Stepwise substitutions in a nanobody against a Pseudomonas DUF1090 protein

The target was a DUF1090 domain-containing protein from Pseudomonas: MGGYANAQQGDTCEEQRAAIMNKIEHASAEGNTHKQSGLETALSYVNRYCSDRVSDKHEDRISRAESEVELRSNQLDAAIETDSPVLIKKYHAKLELALRKLEIAHGSTGQ

The starting nanobody, numbered sequentially like the target, was: QVQLQESGGGLVQAGGSLRLSCAASGNIFRIILEGWYRQAPGKERELVAGIYNGRYIDYADSVKGRFTISRDNAKNTVYLQMNSLKPEDTAVYYCAVFARPSPSSPSYFVYWGQGTQVTVSS

Here is the predicted structure of the unmutated complex.
């Protein structure tokens, strides 16, 4: 694990992503593929570290909940296809929790 | 956009039966949960019965053996057959669908019906 590409005070993860993406566009326009590749790597670190931060924006929490629902739904399907009662019970429980997290992440709408 | 319409609620004597229906309209790419929830006055909304991934069915302990959830794929309608009703089953019942409506977007949504009142008199 490399060092953190941490947000500056006052910067959101979205602002950090936008800044790096803008630099990528300039490097691409200049034909500087090495700089572009380095910036794309930096963007991947910002994306990873920002997904772990407690202060992530509400939209990021929704996105993480959506990804978990997708994962647990696929795991439940696989458990059903293998006809494994133990795995079905396990992934049904994990999917149920993921759906509750999704509902909570949407919060203010009541839906 | 998905729209849900519940029907079938009403007043019934204890020991009686009701069948709730939830008709869905709109395009849905992937359904994760088709569920019936209920909320009694002063209580939190609770999941009563659900069909997960169109295949796995689960029930709240309080209704097992009395309630049956089922689906008519041709009508895109989910049913809740409620037998041996008790005064404790009195609540507003809501159908809900957790779904990804479009293959072109990763977004998942929960869609709620308007609710239907079930009242069980002793």

All structures and binding outcomes here came from computer prediction, and none was measured.

Step 1 was Y108F in the binder's CDR3, and predicted affinity decreased. The phenylalanine still packed against target E66 and V69, but without a hydroxyl it lost the hydrogen bond to E70, a likely cost. A backbone bond to target H106 also disappeared.

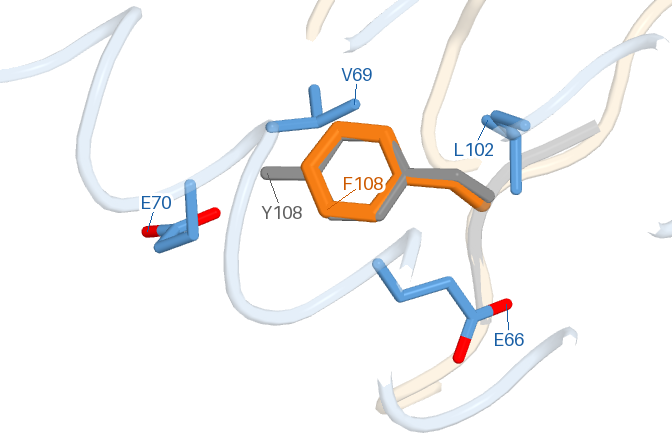
Y108F beside target E66, V69, E70 and L102, with the old side chain gray, the new one orange and target residues blue. These views use one predicted model apiece and draw its polar contacts as dashes; only those that persist from model to model count as bonds in the text.

Step 2, I32Q in CDR1, brought a large predicted loss. The isoleucine had rested against target V69, L95 and L99, a nonpolar patch probably ill suited to an amide. The variant could not be placed reliably on the target.

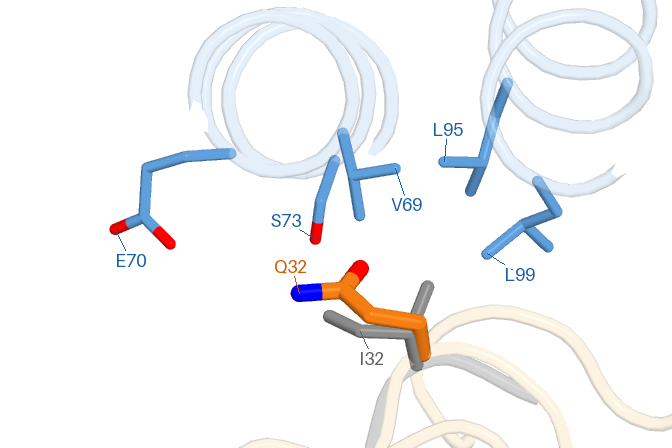
I32Q laid onto the earlier pose, near target V69, L95 and L99.

In step 3, Y52H+N53Y in CDR2 made a poorer predicted binder. Y52 had packed against target H92, L95 and L99 and hydrogen-bonded to E96, while N53 had bonded to S73 and D77. The nanobody docked differently, with the histidine finding no stable partner and the new tyrosine meeting target I80, I88 and H92. Those contacts apparently did not repay what was lost.

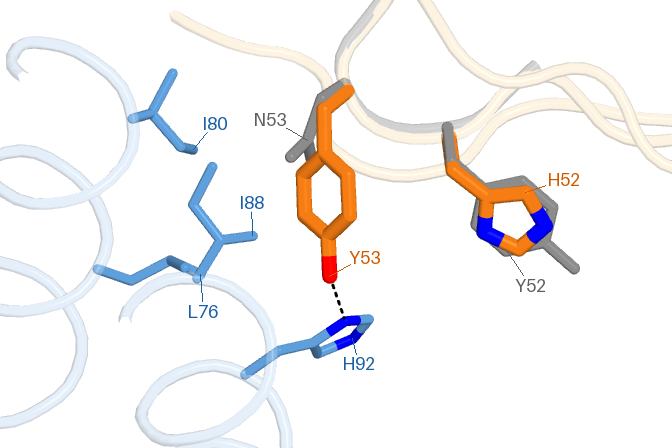
Y52H+N53Y near target L76, I80, I88 and H92, with the old binder laid onto the new pose.

With L33Q in CDR1, step 4 increased predicted affinity. Glutamine packed against target L99 as leucine had, while binder I32 traded L99 for S73. A polar side chain may be more comfortable near target E96, but the contacts offered no clear explanation. This variant became the current lead.

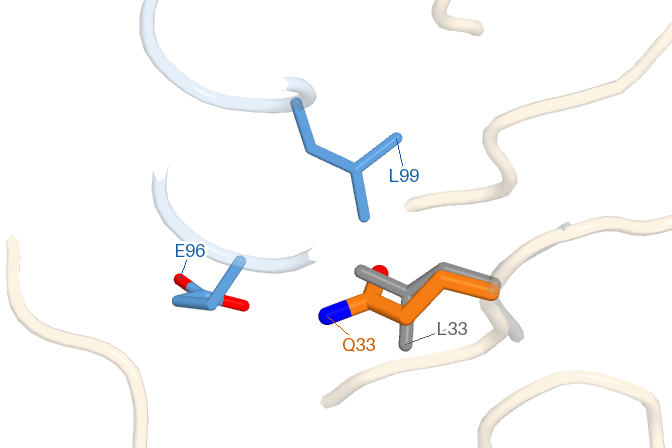
L33Q beside target E96 and L99.

Step 5 introduced F98H in CDR3, and predicted affinity fell sharply. Both rings packed against target L99. Elsewhere, binder R45 lost its salt bridge to target E103 and binder Y108 left V69, so the cost may have been indirect.

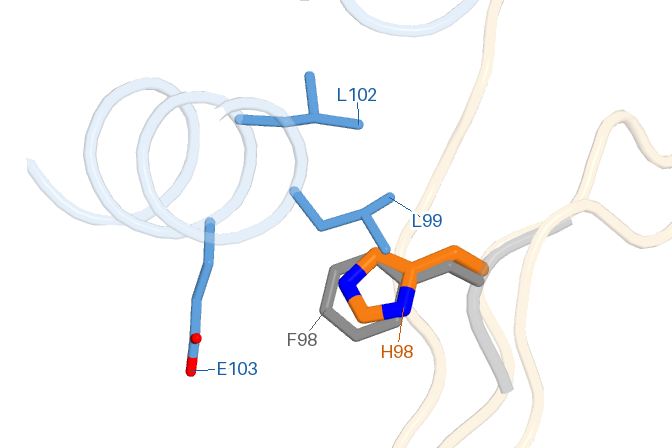
F98H near target L99, L102 and E103.

F98L+Y108F, in step 6, was a much poorer predicted binder. The pair removed the aromatic ring against target L99 and the hydroxyl that bonded to E70. No dependable pose emerged, and the substitutions' separate effects were unclear.

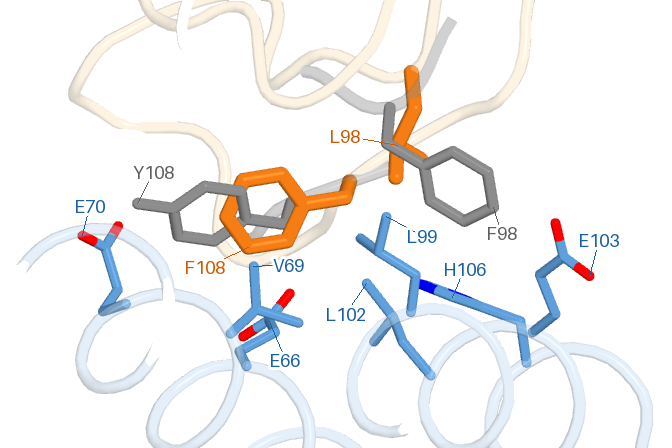
F98L+Y108F near target E66, V69, E70 and L99.

Step 7 combined Y52H+D58G in CDR2, for a large predicted loss. Y52 had spanned target H92, L95, E96 and L99, and D58 had touched H92. Shrinking both plausibly left too little surface to hold this stretch of helix, although the variant's placement was too uncertain to tell.

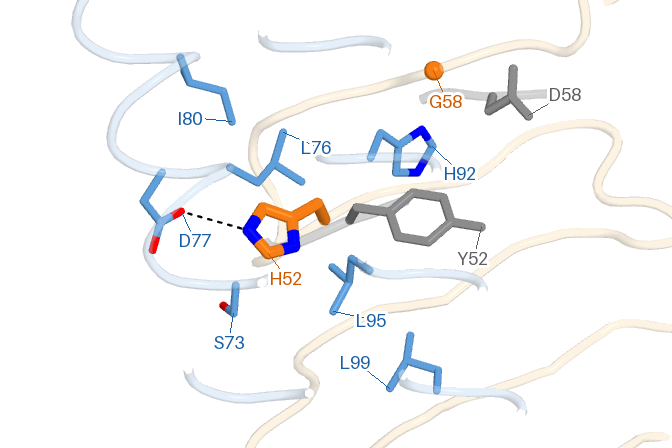
Y52H+D58G near target H92, L95 and L99.

Predicted affinity decreased with Y56F+Y108F in step 8. In CDR2, F56 kept the tyrosine's packing against target I88 and H92. F108 added a contact with target L102 but again lacked the hydrogen bond to E70, the likelier cause given step 1.

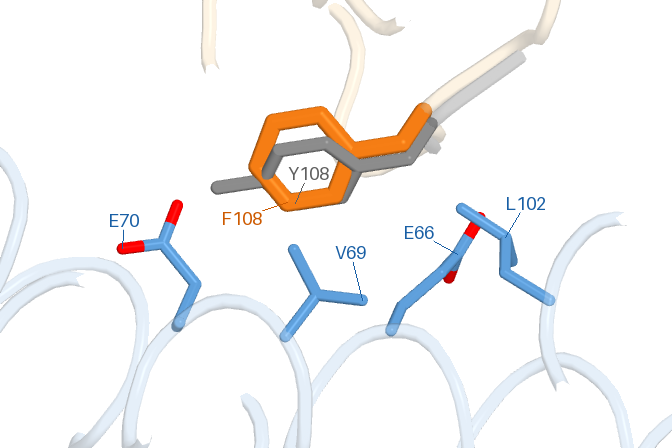
Y108F near target E66, V69, E70 and L102, with the old binder laid onto the new pose.

Step 9, Y108R, greatly decreased predicted affinity. Although arginine might seem a match for the target's E66 and E70, it only grazed E66 and H106. The tyrosine's packing and hydrogen bonds were gone, suggesting that opposite charge could not replace a well-seated ring.

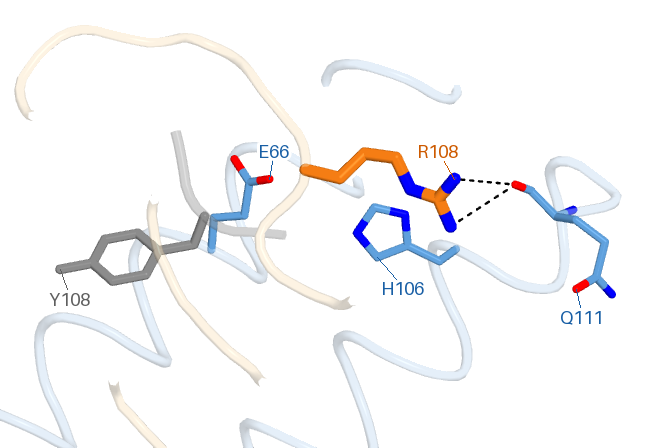
Y108R near target E66, H106 and Q111, with the old binder laid onto the new pose.

Step 10 paired Q33E+D58F and produced a predicted gain. E33 left target L99 and hydrogen-bonded to H92, despite the like charge of nearby E96. Where the aspartate had touched only target H92, F58 also reached L76 and I88, plausibly burying more nonpolar surface. The pose shifted: binder Y37 bonded to target E96, Y52 bonded to S73, and I32 largely disengaged. Both substitutions entered the current lead, with neither's share isolated.

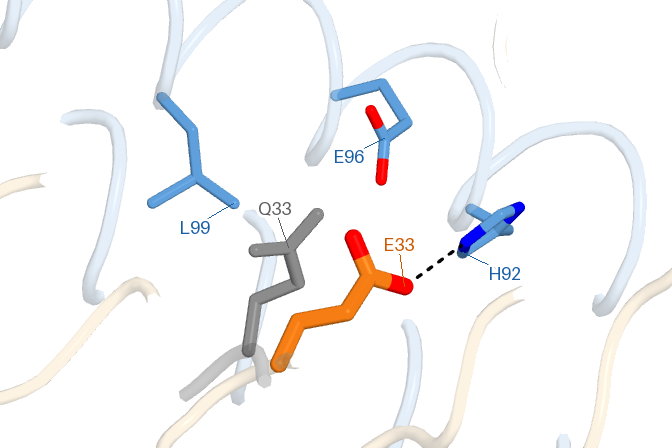
Q33E beside target H92, E96 and L99.

F58D+F109Y made a far poorer predicted binder in step 11. F58 had packed against target L76, I88 and H92, and CDR3's F109 against H106. The nanobody adopted another pose, in which neither replacement held a lasting contact. Returning a charge to the largely nonpolar site at 58 was a plausible contributor.

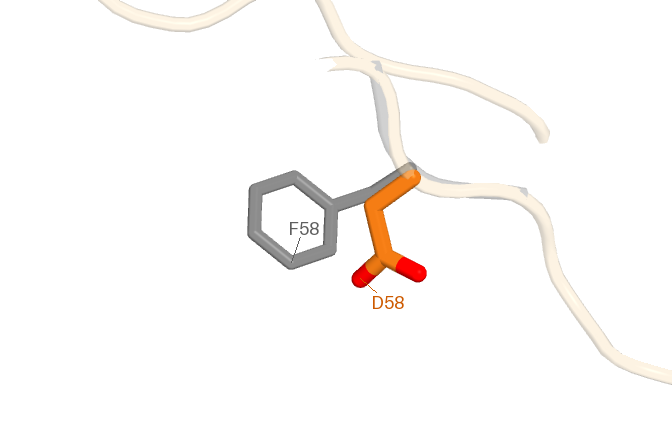
F58D, with the old binder laid onto the new pose and no target residue close enough to draw.

Step 12, Y56H, left predicted affinity about the same. Histidine packed against target I80 and I88 just as tyrosine had, suggesting that a smaller ring sufficed. The current lead kept Y56.

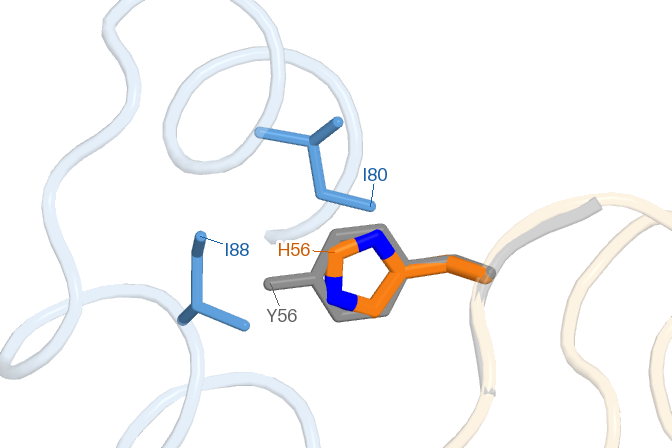
Y56H beside target I80 and I88.

In step 13, Y52I+N53D caused a large predicted loss. Y52 had been hydrogen-bonding to target S73 and D77 while packing against L76, I80 and L95, whereas N53 only brushed D77. In a different pose, I52 met just target H92 and D53 met I80. Isoleucine cannot supply the tyrosine's hydrogen bonds, and the aspartate may have been repelled by D77.

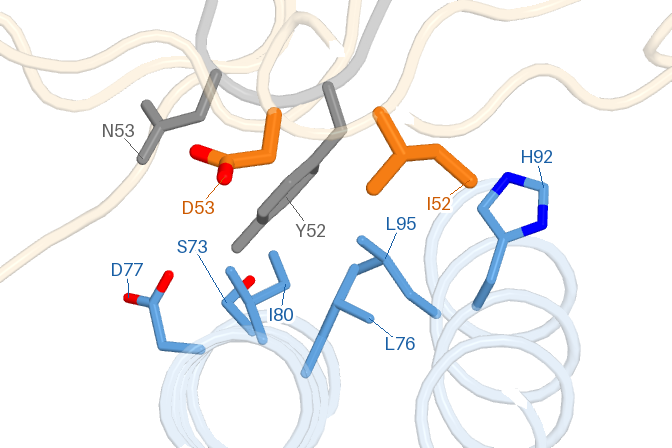
Y52I+N53D near target S73, L76, D77, I80 and H92.

Step 14 tested F58H+S107H, and predicted affinity decreased. H58 bonded to target H92 but gave up L76 and I88. In CDR3, H107 kept the serine's bond to target E66 but not the one to H106. The pose shifted, and the lost hydrophobic packing at 58 may have outweighed the new polar contact.

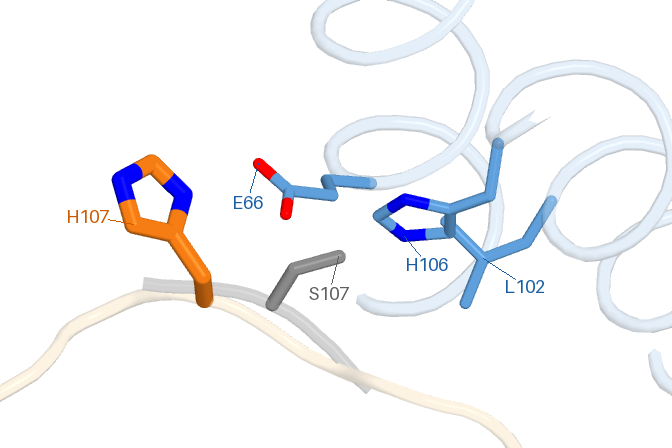
S107H near target E66, L102 and H106.

I32F+Y108F gave a predicted loss in step 15. I32 had only skimmed the target, and F32 packed against V69. F108, however, lost the tyrosine's contact with V69 and its hydrogen bond to E70, consistent with the earlier costs of removing that hydroxyl.

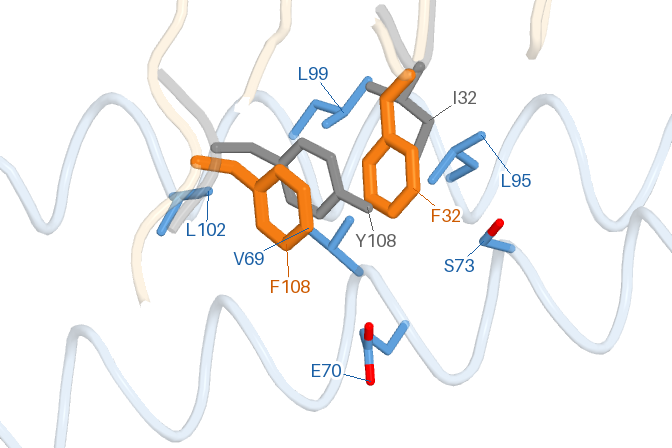
I32F+Y108F near target V69, E70, L95 and L99.

Step 16, F98H+S107G, yielded a better predicted binder. H98 kept the packing against target L99, while G107 gave up the serine's bonds to E66 and H106. Binder R45 regained its salt bridge to target E103, and binder L47 settled against E96. F98H alone had brought a large predicted loss in step 5, so its effect probably depended on glycine's flexibility or on the intervening changes at 33 and 58. Both substitutions joined the current lead.

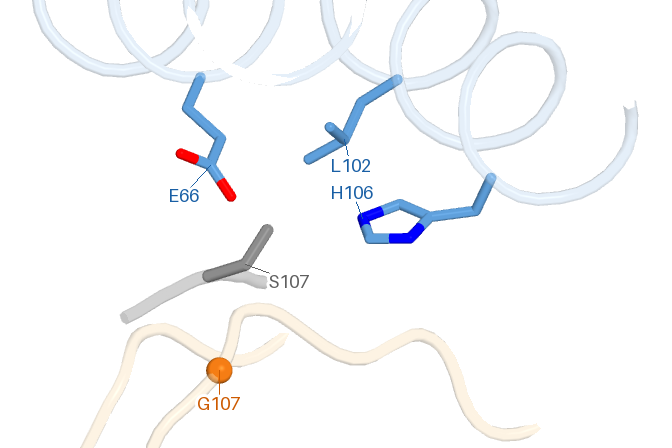
S107G near target E66, L102 and H106.

With I32Y+E33K in step 17, predicted affinity dropped steeply. Y32 replaced glancing contacts with packing on target V69 and S73 and a bond to E70, and K33 formed a salt bridge with E96. Yet the pose shifted, E33's bond to target H92 was gone, and binder Y37 and L47 lost hold of E96. Attractive local pairings may have displaced a better overall arrangement.

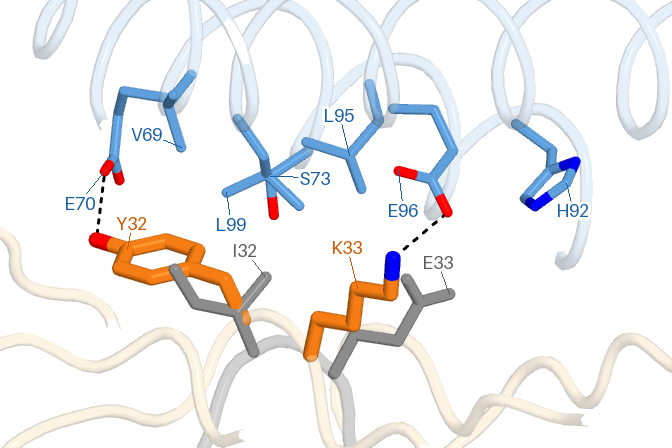
I32Y+E33K near target V69, E70, H92, E96 and L99.

Step 18 restored two starting residues with F58D+H98F, and the result was a large predicted loss. F58 had covered target L76, I88 and H92, and H98 had touched L99. The variant had no trustworthy pose. As in step 11, an aspartate at 58 was a reasonable suspect, though it was not tested alone.

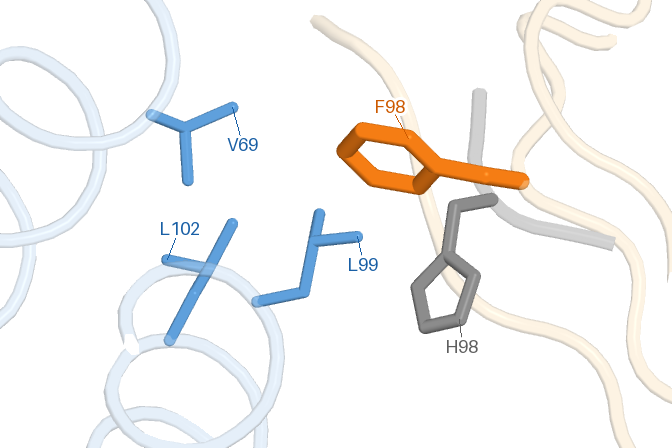
H98F laid onto the earlier pose, near target V69, L99 and L102.

The best design was the one from step 16, carrying L33E+D58F+F98H+S107G relative to the start. It was a far better predicted binder, with a confidently modelled interface.

Its sequence was: QVQLQESGGGLVQAGGSLRLSCAASGNIFRIIEEGWYRQAPGKERELVAGIYNGRYIFYADSVKGRFTISRDNAKNTVYLQMNSLKPEDTAVYYCAVHARPSPSSPGYFVYWGQGTQVTVSS

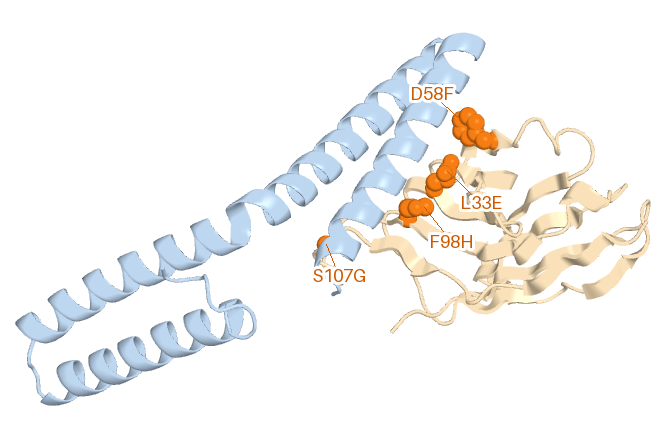
The final complex, with the target pale blue, the binder pale orange and side chains that differ from the start as orange spheres.

On this helical target, the predictions favored aromatic rings over nonpolar patches, with hydrogen bonds at their edges. Binder position 52 suited tyrosine, which covered target L76, I80 and L95 while bonding to S73 and D77. Position 58 suited phenylalanine against target L76, I88 and H92, and position 56 accepted tyrosine or histidine against I80 and I88. At 108, tyrosine's ring and its bond to target E70 were preferred to phenylalanine or arginine. Glutamate at 33, bonded to target H92, and histidine at 98, against L99, were each favored as part of a pair, with F58 and G107 respectively.

The framework also helped carry the modelled interface: binder Y37 and L47 met target E96, R45 and W112 met E103, D61 paired with K89, and E44 paired with the target's R100. The binder's own R100, in CDR3, formed a salt bridge with target E70.

The predictions argued against glutamine at 32 and, in paired substitutions, against shrinking Y52, enlarging I32 or putting polar residues at 58. Adding positive charge beside the target's glutamates did not pay in either variant that tried it, and keeping the surrounding contacts appeared to matter more than gaining a salt bridge.